Protein-disulfide isomerase from the FCB group posed a problem in mixed chemistry: exposed aromatic side chains and backbone groups lay among charged residues, so a binder had to cover nonpolar surface while satisfying the polar atoms around it. Every complex described here was modelled, and every binding outcome was a prediction from those models rather than a measurement.

Target sequence: MKKWILLIVFLTISISAADDADKGTLTSIGQPVPEFSVVCIDDEECNIKQLRGKVVLINFFATWCAPCMAEMPELEKRIWRRYKNEDFVVISIGREHTTKQLKKFNKKKKFSFPIAADPDRKIYSLFAGQYIPRNYLIDKHGRIIYQSIGFDQDEFGVLIKTIENELK

Starting minibinder, 73 residues: MERYIEVRGERYRARRIEFEGKTYYAVAIENPERPNGVYIAVQDGETGKPRYFYADSPEESLREAVEAFLRQR

Structure prediction before any mutation:
Amino acid sequence: MKKWILLIVFLTISISAADDADKGTLTSIGQPVPEFSVVCIDDEECNIKQLRGKVVLINFFATWCAPCMAEMPELEKRIWRRYKNEDFVVISIGREHTTKQLKKFNKKKKFSFPIAADPDRKIYSLFAGQYIPRNYLIDKHGRIIYQSIGFDQDEFGVLIKTIENELK
Amino acid sequence: MERYIEVRGERYRARRIEFEGKTYYAVAIENPERPNGVYIAVQDGETGKPRYFYADSPEESLREAVEAFLRQR
Repeated sequence: MKKWILLIVFLTISISAADDADKGTLTSIGQPVPEFSVVCIDDEECNIKQLRGKVVLINFFATWCAPCMAEMPELEKRIWRRYKNEDFVVISIGREHTTKQLKKFNKKKKFSFPIAADPDRKIYSLFAGQYIPRNYLIDKHGRIIYQSIGFDQDEFGVLIKTIENELK
Repeated sequence: MERYIEVRGERYRARRIEFEGKTYYAVAIENPERPNGVYIAVQDGETGKPRYFYADSPEESLREAVEAFLRQR
């Protein structure tokens, strides 16, 4: 009886030790990218470990997220179409969406970058607890070199510059 | 003293937020398609430049969400 009560109190105290991190962000610049596999809406499989040697942009979104919808045309025009033929890849991950929902979404939107489903937030939860859109830039060695929350034009320009520097 | 910010063609009364010696103006806009989620607009008080993100829960105050967002820079 008493032993179980002490364990419960100890566990609750130990859990709070992670509160120094940003409430929404679970990753730090310089760390290895969390490992995951995903199937894109074109039915191609992508494992993040297989992308070593490439710069990878991971973008987290949802179709009901207004700032995400403002960002994706910029991602298409200013990033994907510009760098898709270099050692560079985009993976846009729709959290809380099924593959079927994202196929229907992109039949109308016609974005050409890879889009993948994360219906239960398992992939997103490796990186963050809340807030979208999110961008993570992964260098050719698999380390996070840039991360962001939200969309604004100046920060999007910083992302583009960072990609350019990594591809030189 | 009261500032409005325009989001998607509509004007909203913004809350003034002080963070690390700088002034920001922010508004949370409810998303009718996703209960308990909010679209947040944050405007730099000096430049007027807007920044946008989506937060999953209204339990978090607008101030807390904006401060978390600003720390990510």

In this first reference, the binder's sixth strand paired with the target backbone, Y52 with F151 and Y54 with I132, while its helix lay against target Y131 and I149. Each variant was built from, and compared with, the best design so far.

Think of A to F at position 55 with A to L at position 68 as a large downgrade to predicted binding. Both alanines, one in the strand and one in the helix, had rested on target Y131. The variant could not be placed reliably, but larger side chains may have crowded that ring.

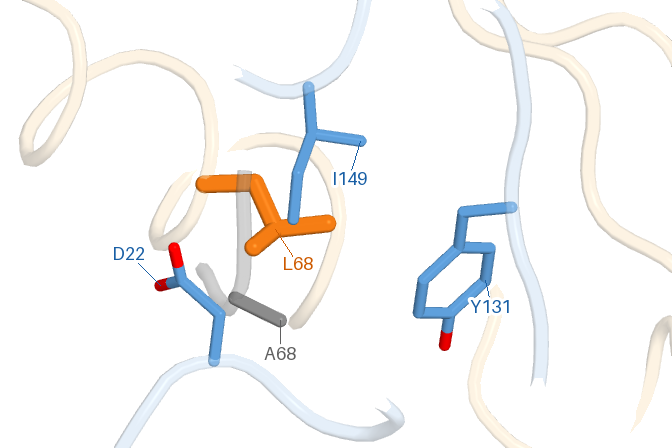
A to L at position 68 near target D22, Y131 and I149, with the old side chain gray, the new one orange and target residues blue. These views use one predicted model apiece and draw its polar contacts as dashes; the text goes by what most predictions agree on, which may be fewer bonds.

Following F to H at position 53 and F to W at position 69, predicted binding was sharply reduced. Strand residue F53 had touched target Y131, and helical F69 target I149. No dependable complex emerged; added polarity at 53 or bulk at 69 could have disturbed this hydrophobic patch.

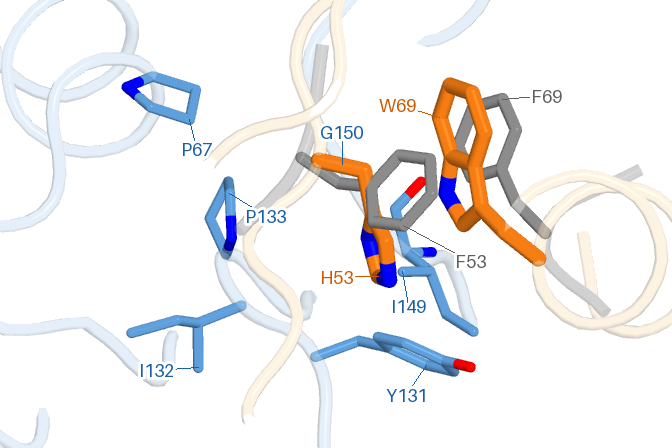
F to H at 53 and F to W at 69, overlaid on the earlier pose, near target Y131 and I149.

F to Y at position 53, A to R at position 55 and Q to P at position 72, set against the reference, left the predicted advantage with the reference. The first two positions had faced target Y131, while Q72 had hydrogen-bonded to target T25. The new arrangement was uncertain, though arginine was bulky and proline could have distorted the helix end.

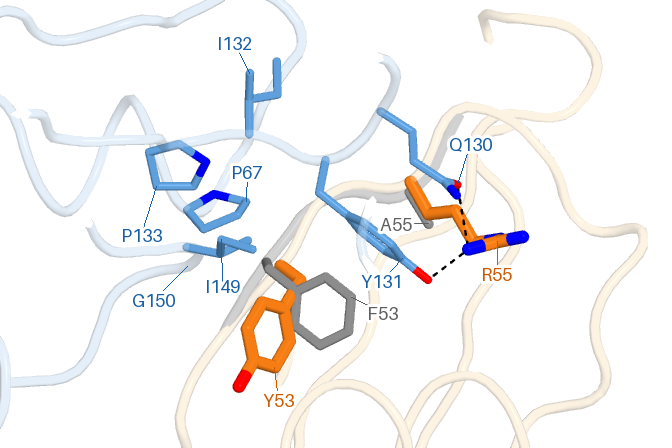
F to Y at 53 and A to R at 55 near target Y131 and I132.

The variant with E to A at position 33, R to K at position 51 and A to L at position 55 showed reduced predicted binding. Loop residue E33 had only grazed target W64, whereas strand residue R51 had formed a salt bridge with target D152. Lysine kept the charge, making crowding at 55 a plausible suspect, but no trustworthy model settled it.

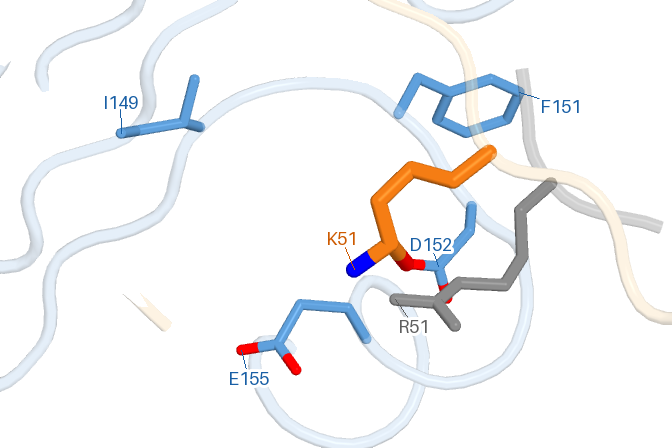
R to K at 51 near target D152 and E155.

R to L at position 34, D to N at position 56 and F to L at position 69 rendered the binder far less potent in prediction. Binder loop residues R34 and D56 had formed salt bridges with target E96 and R95, respectively. Neutralizing both while shrinking the side chain against target I149 may have cost too much, although the binding geometry was unresolved.

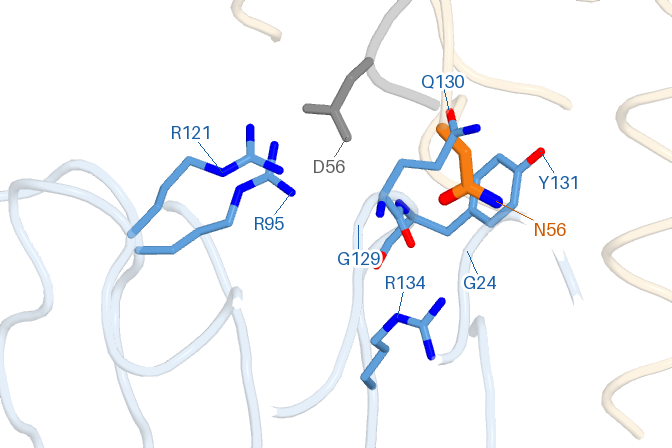
D to N at 56, overlaid on the earlier pose, near target R95 and R121.

With N to T at position 31, E to Y at position 33 and Y to W at position 39, the modelled interaction suffered badly. Loop residue N31 had hydrogen-bonded to the backbone of target W64, and strand residue Y39 had covered target A66 and P67. Tryptophan may not have fitted there, but again no convincing complex was found.

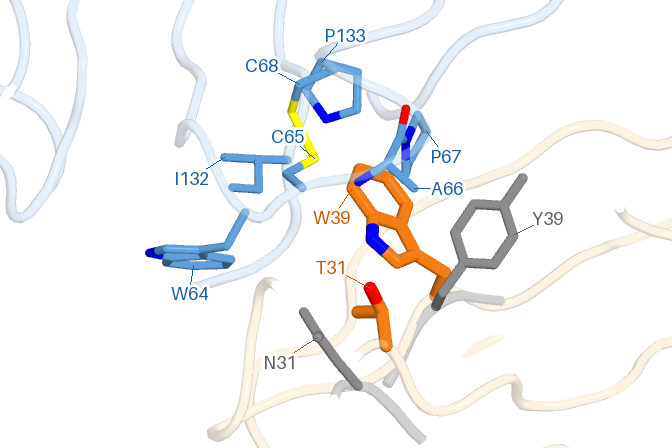
Y to W at 39 and N to T at 31, overlaid on the earlier pose, near target W64, A66 and P67.

Think of R to Y at position 8 with Y to S at position 39 as an upgrade to predicted binding. Where R8 had brushed target A66, the new loop tyrosine lay on A66 and A70, while S39 still touched target P67. An aromatic ring probably suited these small nonpolar residues, offsetting binder E60's lost hydrogen bonds to target Q130 and Y131. This variant became the reference.

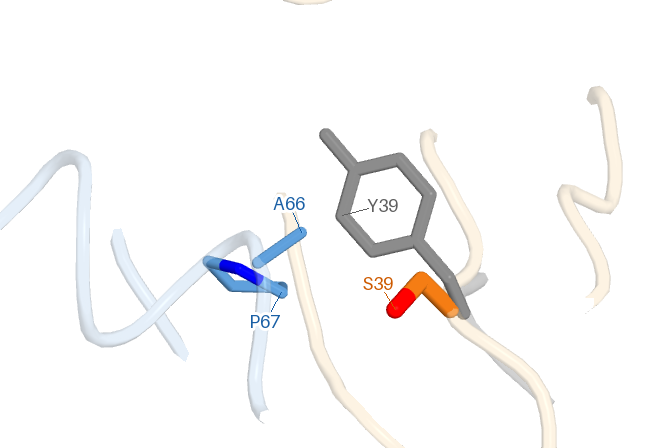
Y to S at 39 near target A66 and P67.

Following R to K at position 34 and Y to F at position 54, predicted binding was essentially unaltered. Lysine retained contact with target W64 and the salt bridge to E96. Phenylalanine still met target W64 and I132, suggesting that the hydroxyl was dispensable here. The reference stood.

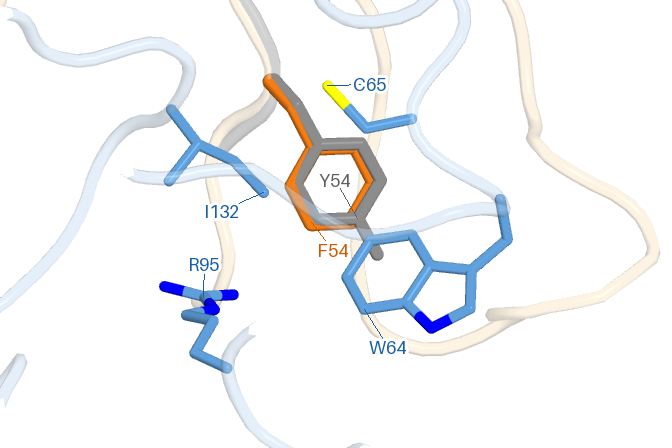
Y to F at 54 near target W64 and I132.

N to L at position 31 with R to W at position 51, compared with the reference, gave the reference the predicted advantage. Leucine lost the hydrogen bond to the backbone of target W64. Tryptophan hydrogen-bonded to target D152, but a neutral indole could not reproduce arginine's salt bridge. Binder Y8 also left target A70, so several losses may have contributed.

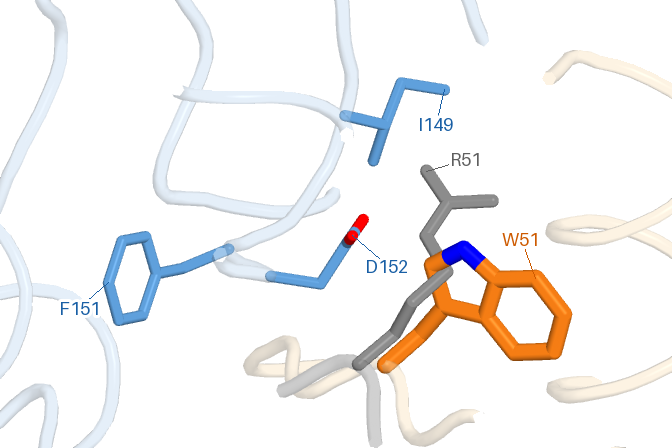
R to W at 51 near target F151 and D152.

The variant with Y to W at position 54 and A to N at position 55 showed about unchanged predicted binding and was not kept. Tryptophan preserved tyrosine's contacts and reached target C65, while asparagine stayed against target Y131. Position 55 could therefore accept some growth, at least beside this tryptophan.

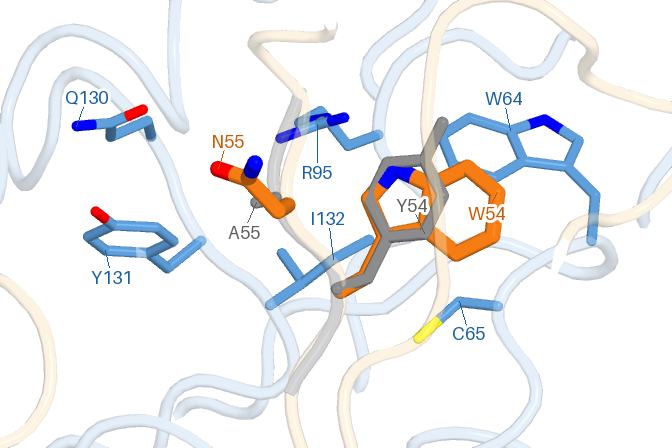
Y to W at 54 and A to N at 55 near target W64, C65 and Y131.

E to N at position 59 and A to H at position 65 rendered the binder more potent in prediction. Neither original residue had held a steady target contact, nor did the new loop asparagine. The helical histidine both lay against target Y131 and hydrogen-bonded to it, as a polar ring could. That was the likelier source of the gain, though it was not tested alone. Both mutations entered the reference.

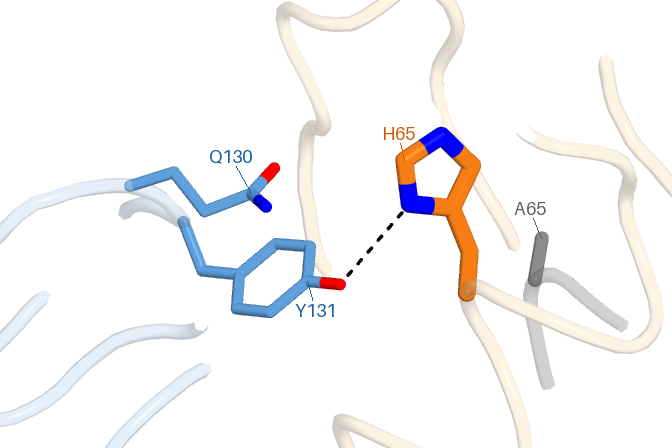
A to H at 65 near target Q130 and Y131.

With N to T at position 31, R to V at position 34 and Q to W at position 72, the modelled interaction benefited. Threonine gave up the hydrogen bond to the backbone of target W64, and valine kept touching W64 without the E96 salt bridge. At the helix end, tryptophan traded target T25 and I149 for D20 and D22, hydrogen-bonding to D22. Binder Y54 and S57 gained hydrogen bonds to target W64 and Q130, respectively. The gains apparently outweighed the losses, and this variant became the reference.

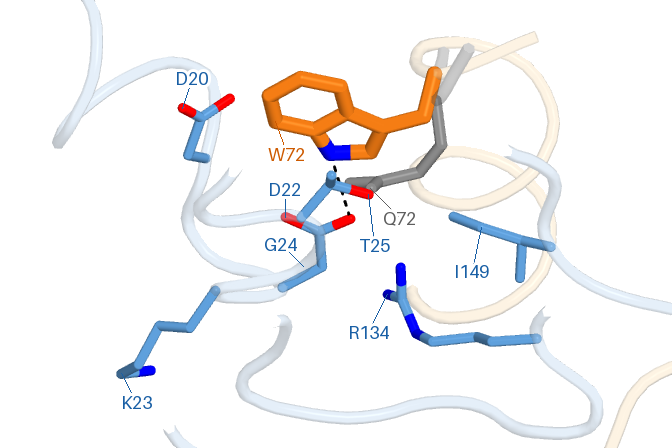
Q to W at 72 near target D20, D22 and T25.

Think of E to R at position 33 with P to V at position 50 as neutral for predicted binding. Arginine lost a marginal contact with target W64, and valine, like proline, only skimmed target D152. Both positions seemed peripheral, and the reference remained.

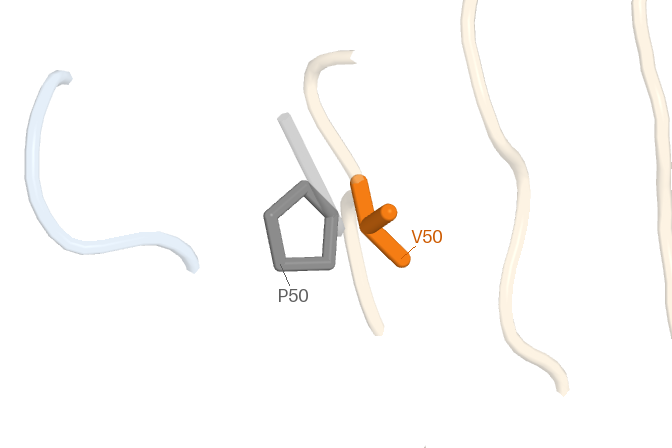
P to V at 50, with no target residue close enough to draw.

Following Y to M at position 54 and A to V at position 55, predicted binding was greatly reduced. Methionine retained the backbone pairing with target I132 but lost the packing against it and the hydrogen bond to W64. Valine still touched target Y131. Since phenylalanine and tryptophan had been tolerated at 54, the missing ring was a plausible cause, though branching at 55 could also have hurt.

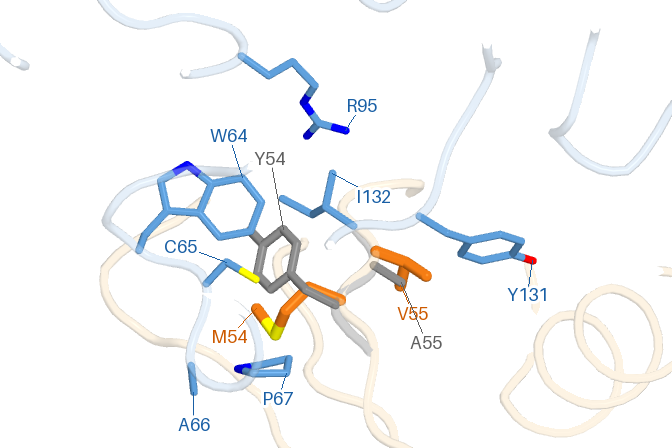
Y to M at 54 and A to V at 55 near target W64, Y131 and I132.

D to S at position 56 with E to Y at position 60, against the reference, left the reference far ahead in predicted binding. Serine could not keep the salt bridge to target R95, and the loop tyrosine merely grazed target D22, Q130 and Y131. Binder Y54 also lost its hydrogen bond to target W64. Both variants that neutralized position 56 fared badly, suggesting that its charge mattered, although each carried other mutations.

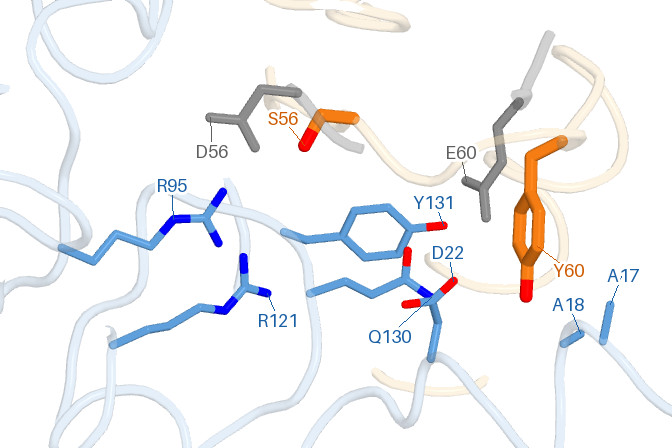
E to Y at 60 and D to S at 56 near target R95, Q130 and Y131.

The best design overall carried Y8, T31, V34, S39, N59, H65 and W72. Its interface was modelled with confidence, and its predicted binding far exceeded that of the start.

Final sequence: MERYIEVYGERYRARRIEFEGKTYYAVAIETPEVPNGVSIAVQDGETGKPRYFYADSPNESLREHVEAFLRWR

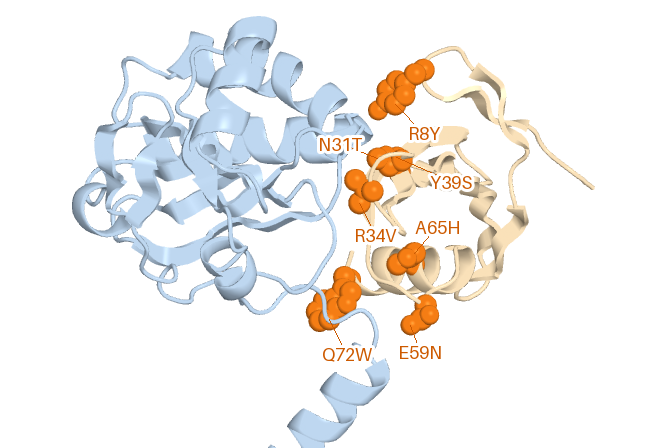
The final complex, with the target pale blue, the binder pale orange and side chains that differ from the start as orange spheres.

The predictions favored a binder strand paired with target I132 and F151, with an aromatic residue at binder position 54 against target W64 and I132. Around target Y131, they favored F53, small residues at 55 and 68, and a hydrogen-bonding ring at 65, with F69 nearby on target I149. At the edges, they favored binder Y8 on target A70, W72 on target D22, and complementary charges: binder D56 to target R95, and binder R51 to target D152. The changes to avoid, all inferred from combined mutations, were neutralizing those charges, removing the ring at 54, placing tryptophan at 39 or 69, and putting long or branched hydrophobic side chains at 55 or 68.